# Side-chain edits at a nanobody interface with a VRR-NUC domain protein

A binder at this site must cover exposed leucine and aromatic side chains while accommodating the charged and amide groups among them. The site is a largely helical surface, bordered by a strand, on a VRR-NUC domain-containing protein from Actinomycetes. All structures and binding outcomes here are computed predictions, not measurements.

Target sequence: MGEHRITEAELQQRIVQAAGLYGWRVAHFRPARTVQGWRTPMQGDVGVPDLILARDGRVLLAELKSDRGRPTPDQELWLEALGDHGRLWRPADWIKINSELLRRHR

Starting nanobody (VHH): QVQLQESGGGLVEAGGSLRLSCLGSGLTSRLAARGWFRQAPGKEREFVASIFAIDEDTNYADSVKGRFTISRDNAKNTVYLQMSSLKPEDTAVYYCAGTDNWTRSVWGQGTQVTVSS

Modelled complex:
């Protein structure tokens, strides 16, 4: 049983590694340095989940948080709008995340 | 450029054992996850086992749990699949794969494993 506490950054690494190994396309929106501080280069509604995963017609948009972190109100609105395609993933969810990414034919 | 090459396949009797090796070349030290997949004639490729570099977290398909063990030797840039209690249904071409943090997986050419009854 390989449970140990991992950080949000380590979770992201594992998700990206698992997604790549299991055949998902994966993209991450990264903040960029601006005169106003770190900002994600986008237009539209703020709070979009920062990971996009796609495989065989299936799409997931995932918001990653630490075990104690909470989505912002804008992130919550995004997750609600995405319905079954949205994910709020925390380090404690790793085993379920890995199983979901491995499983084909949803 | 990263390349993976499998070896160790062959013909073995049911109940026997084989050890597959996946040697990496190029910048394979940056492959953070490695795995084994297999494809039998007329079937889709299926997952066998995976290993993550950070804590060597391993995962196995239900069909091989307790019989197969994945491991890695970072000094040799090699990932192994120790197969035991082999069955005819394990007959397949075995592929190793690896991924870095942000690119699609790299695949080897495959090695044939044939288990005779």

Numbering is sequential along each chain, not by an antibody scheme, and residues belong to the binder unless labelled as the target's. Each trial edits the best design so far, called the reference.

## Trial 1: T99I

T99 in CDR3 rests against target Q17, G20 and L21. Owing to T99I, the complex is predicted to weaken, and threonine stays. The variant cannot be placed reliably, perhaps because isoleucine is too large to sit so near the target helix.

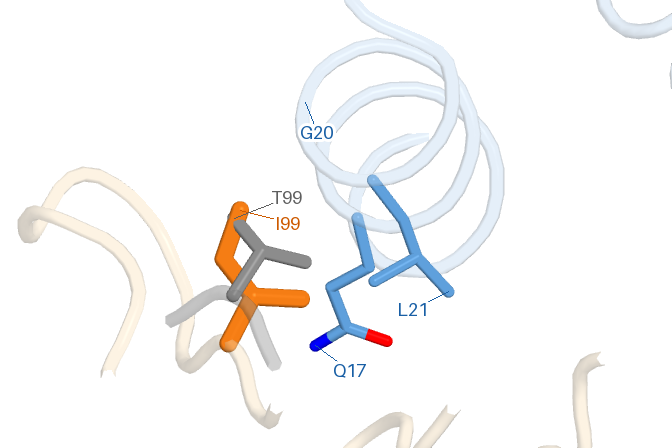
T99I beside target Q17, G20 and L21, with the old side chain gray, the new one orange and target residues blue. Throughout, dashed lines are the polar contacts of just the one model drawn; a bond that most other predictions lack is treated as absent in the text.

## Trial 2: D55W

D55 in CDR2 forms a salt bridge with target R14. The D55W variant looks, in the model, like neither a better nor a worse binder than the reference, and is set aside. Tryptophan lies against target E10 and R14, so new packing may just offset the lost charge pair.

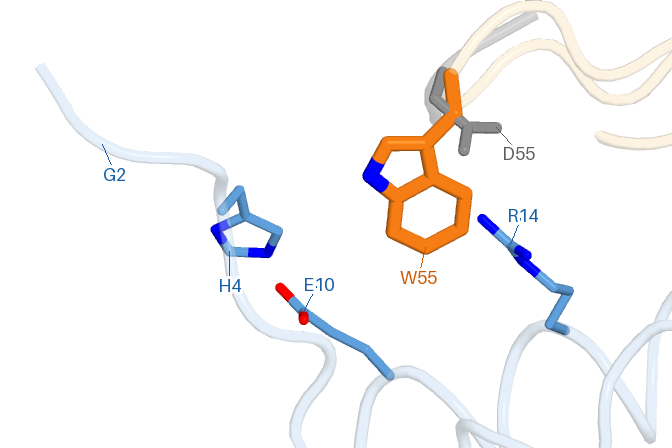
D55W with target G2, H4, E10 and R14.

## Trial 3: S50R

S50 in CDR2 only grazes target L21 and Y22. For the S50R variant, predicted affinity rises, making it the reference. Arginine contacts target L21 and hydrogen-bonds to target Y22. Its reach and polar tip probably outweigh the loss of D57's hydrogen bond to target W94.

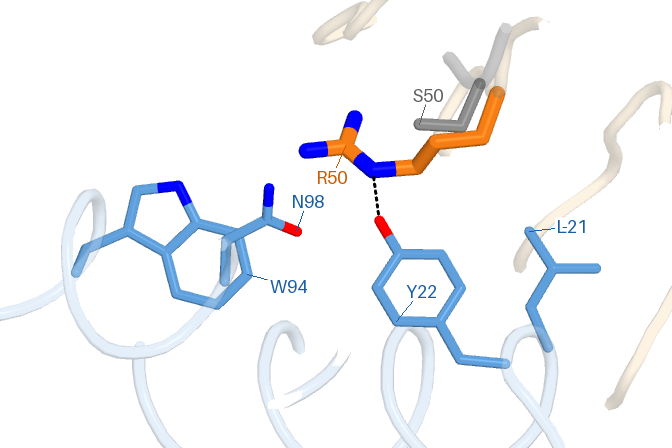
S50R with target L21, Y22, W94 and N98.

## Trial 4: R34K

R34 in CDR1 makes marginal contact with target L21. When R34K is tried, modelled binding holds steady, and arginine stays. Lysine keeps the charge and is equally peripheral, which likely explains the indifference.

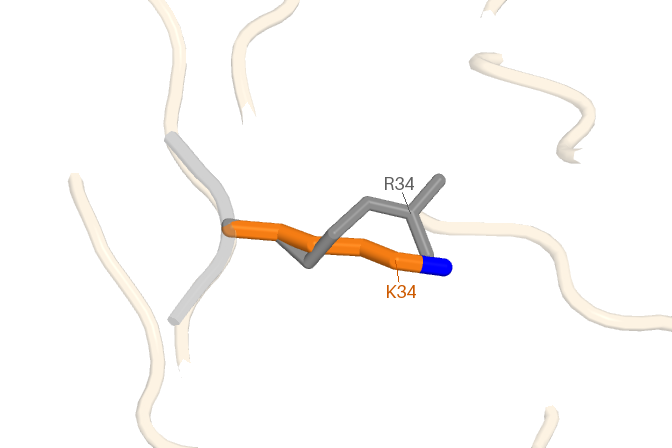
R34K, with no target residue near enough to draw.

## Trial 5: T99L

Leucine replaces the threonine lying against target Q17, G20 and L21. T99L is predicted to be strongly unfavorable and is dropped. No dependable pose emerges; as with isoleucine, crowding is a plausible cause.

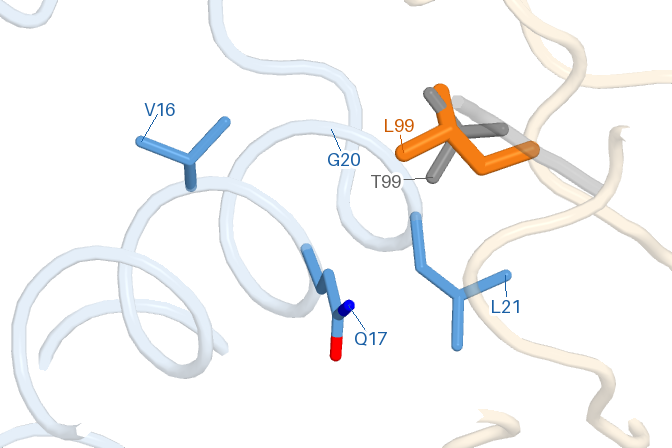
T99L with target V16, Q17, G20 and L21.

## Trial 6: D55W

Tryptophan replaces the aspartate paired with target R14, now with R50 present. Owing to D55W, the modelled complex strengthens, and the edit is kept. W55 spreads across target E10, Q13, R14 and Q17 and hydrogen-bonds to that glutamate. D57 regains its bond to target W94 but loses packing against target R14, while N59 and S105 lose hydrogen bonds to target N98 and the target G20 backbone, respectively. The ring's broader coverage may explain the difference from trial 2, though how R50 enables it is unclear.

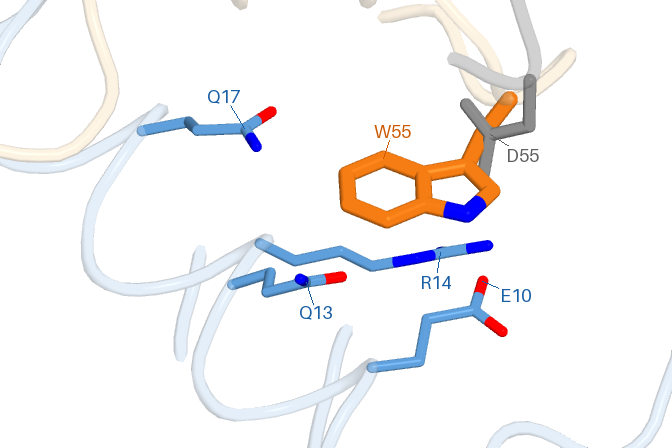
D55W with target E10, Q13, R14 and Q17.

## Trial 7: N101L

N101 in CDR3 touches and hydrogen-bonds to target Q17. The N101L variant looks no better or worse than the reference in prediction, so asparagine stays. Leucine meets target V16 instead, and S105 recovers its bond to the target G20 backbone, apparently an even exchange.

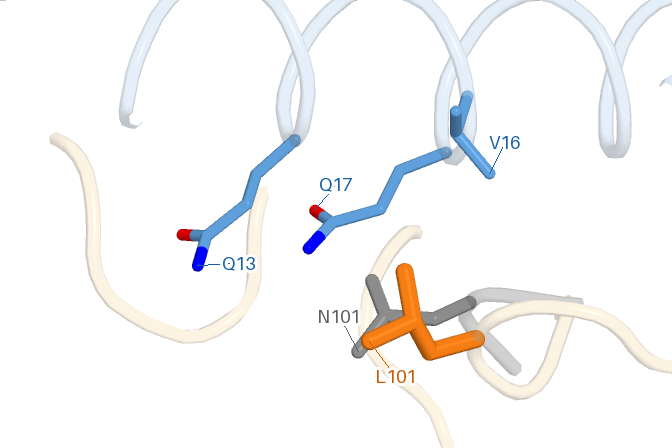
N101L with target Q13, V16 and Q17.

## Trial 8: A33I/S105R

A33 in CDR1 contacts target Q17, while S105 in CDR3 skims target G20. For the A33I/S105R variant, computed affinity rises, and both edits carry forward. I33 covers target Q17, A18 and L21, while R105 lies along that leucine and hydrogen-bonds to its backbone. Enclosing the exposed leucine probably helps, but neither edit can be credited alone.

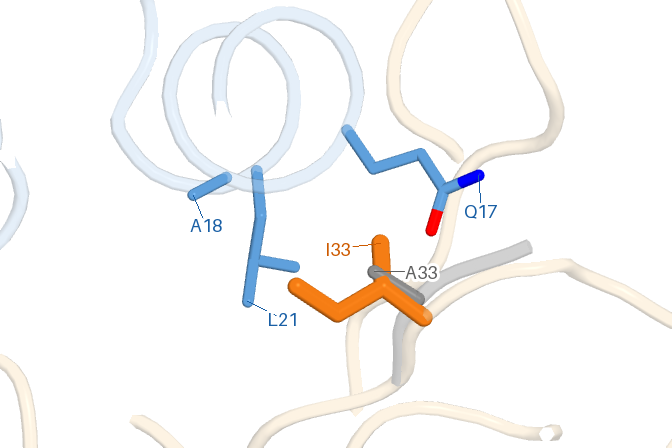
A33I with target Q17, A18 and L21.

## Trial 9: R50S

R50 now leans on target L21 and Y22 and hydrogen-bonds to target Y22 and N98. When R50S is tried, modelled binding drops, so arginine remains. Serine scarcely reaches target L21 and Y22, I33 loses target A18, and D57 loses its bond to target W94. N59 regains its bond to target N98, which seems insufficient to replace the long side chain.

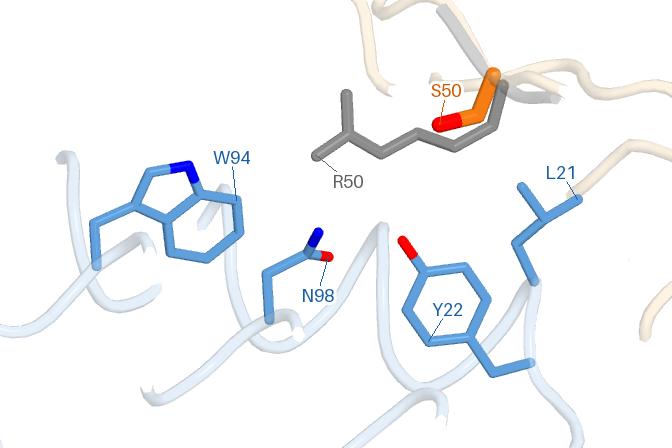
R50S with target L21, Y22, W94 and N98.

## Trial 10: F52L

F52 in CDR2 sits among target R14, Q17 and W94. F52L is predicted to be unfavorable and is not kept. Leucine retains only target R14, and W55 loses contact with target Q17, suggesting that the broad ring fills this space and supports its neighbor.

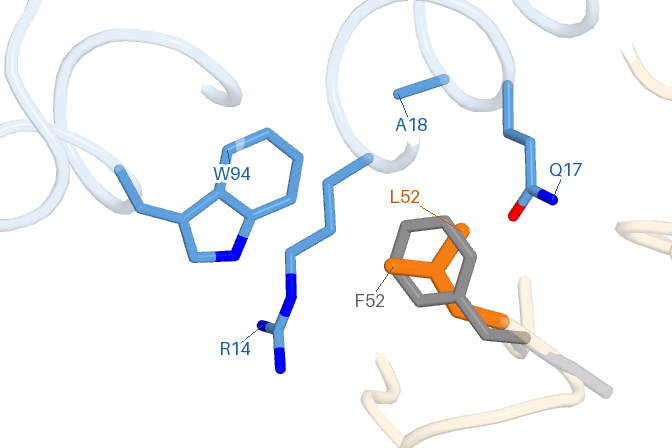
F52L with target R14, Q17, A18 and W94.

## Trial 11: D57F

D57 in CDR2 forms a salt bridge with target R14 and a hydrogen bond with target W94. Owing to D57F, the predicted complex weakens sharply, and aspartate stays. Phenylalanine touches target R14 but can make neither polar interaction, the likely source of the penalty.

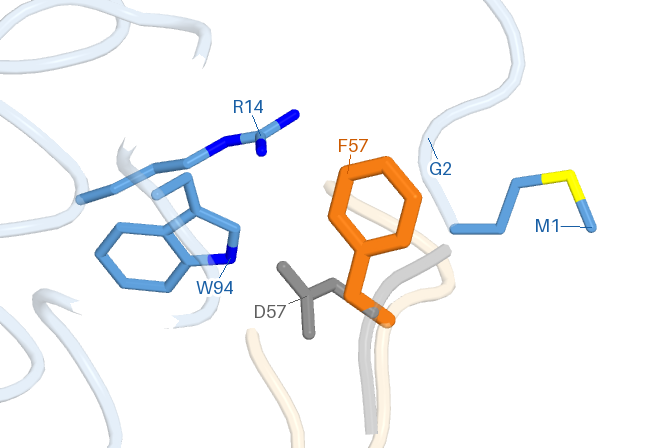
D57F with target M1, G2, R14 and W94.

## Trial 12: F52K

Lysine replaces the ring that contacts target R14, Q17 and W94. In the model, the F52K variant looks like a far worse binder than the reference, which stands. Its placement is uncertain. Losing aromatic surface while bringing positive charge near target R14 may be doubly costly.

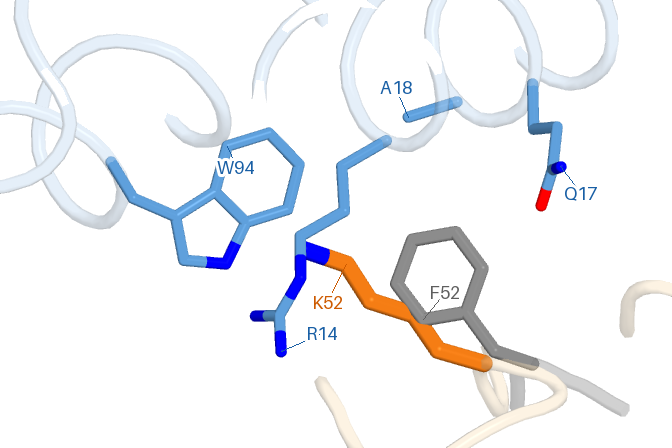
F52K laid onto the earlier design's pose, with target R14, Q17, A18 and W94.

## Trial 13: W102E

W102 in CDR3 covers target V16 and the target strand residues V26, A27 and H28. For the W102E variant, predicted affinity stays level, and the reference is unchanged. Glutamate makes no lasting target contact, so the tryptophan's packing seems dispensable; the contacts do not explain why.

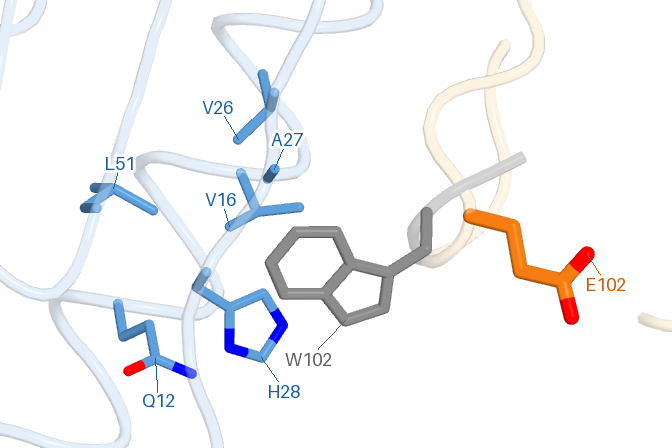
W102E with target Q12, V16, V26, A27, H28 and L51.

## Trial 14: D57K

This edit reverses the charge of the aspartate bonded to target R14 and W94. With D57K, modelled binding drops steeply, and the edit is discarded. No reliable arrangement is found. Lysine presumably repels the target arginine, and it cannot accept the indole's hydrogen bond.

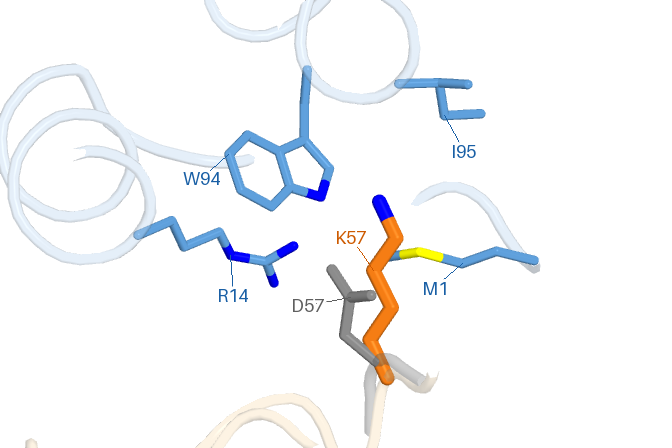
D57K laid onto the earlier design's pose, with target M1, R14, W94 and I95.

## Trial 15: T99V

T99 now contacts target G20 and L21. T99V has no appreciable predicted effect, so threonine stays. Valine keeps those contacts, although N101 loses its bond to target Q17 and W102 loses target V16 and V26. Valine is close to threonine in shape, unlike the larger isoleucine and leucine, so size probably matters more here than the hydroxyl.

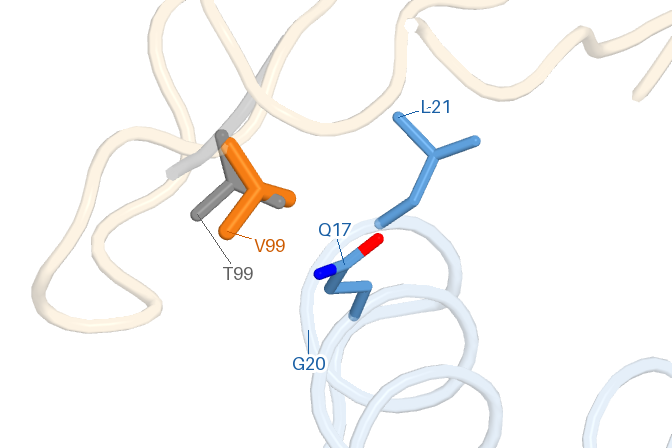
T99V with target Q17, G20 and L21.

## Trial 16: F52L/R104W

F52 contacts target R14, Q17 and W94, and R104 in CDR3 lies near the like-charged target R25. F52L/R104W is predicted to be strongly unfavorable, and neither edit is kept. The variant has no well-defined pose. Any relief of repulsion fails to rescue F52L, and the milder loss in trial 10 suggests that tryptophan adds a cost in this combination.

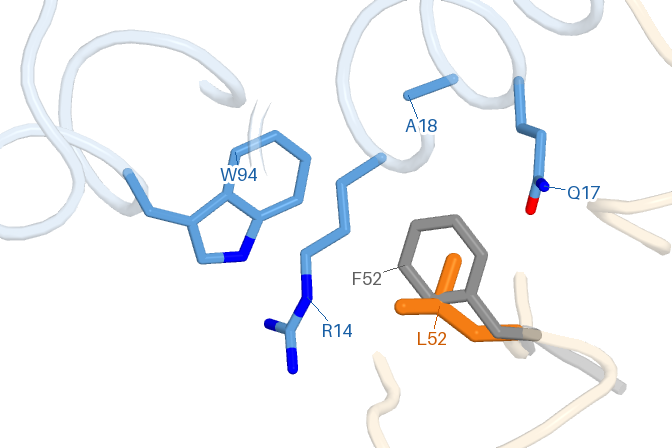
F52L in the double variant, laid onto the earlier design's pose, with target R14, Q17, A18 and W94.

## Trial 17: R50I/A97L

R50 engages target L21, Y22 and N98, while A97 in CDR3 only brushes target L21. Owing to R50I/A97L, the computed complex weakens greatly, and the reference stands. New contacts cannot be assigned with confidence. Lost arginine hydrogen bonds or crowding by L97 could be responsible, but the effects are not separated.

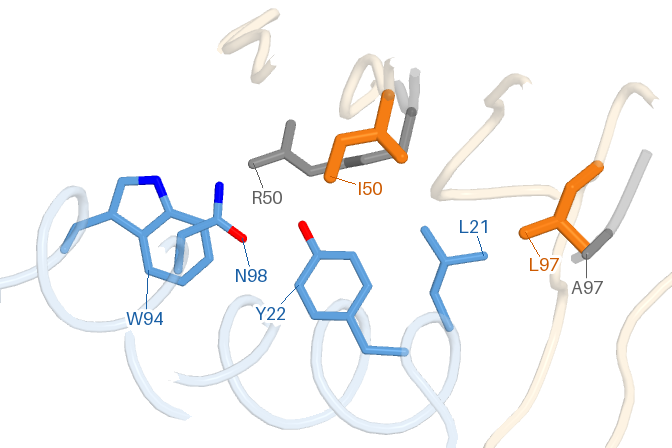
R50I/A97L with target L21, Y22, W94 and N98.

## Final design: A33I/S50R/D55W/S105R

The best design is the one reached in trial 8. It is predicted to bind far better than the start, with a confidently modelled interface.

Final sequence: QVQLQESGGGLVEAGGSLRLSCLGSGLTSRLAIRGWFRQAPGKEREFVARIFAIWEDTNYADSVKGRFTISRDNAKNTVYLQMSSLKPEDTAVYYCAGTDNWTRRVWGQGTQVTVSS

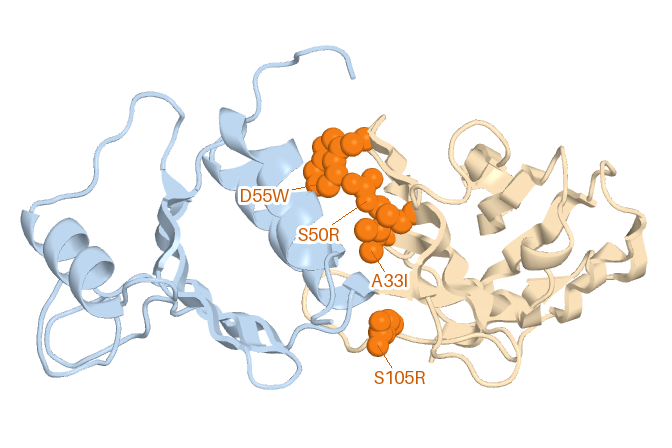
The final complex, with the target pale blue, the binder pale orange and side chains that differ from the start as orange spheres.

## What the predictions favor

The predictions favor a CDR2 that combines packing with specific polar bonds: arginine at 50 reaching target Y22 and N98, an aromatic ring at 52, and aspartate at 57 facing target R14 and W94. Tryptophan at 55 helps once R50 is present. Around target L21, which framework F37 also contacts, they favor hydrophobic I33 together with long, hydrogen-bonding R105.

Position 99 appears to need a compact side chain such as threonine or valine, while positions 34, 101 and 102 tolerate the substitutions tried. The predictions argue against extra bulk at 99, serine at 50, leucine or lysine at 52, and a hydrophobic or positive residue in place of the carboxylate at 57.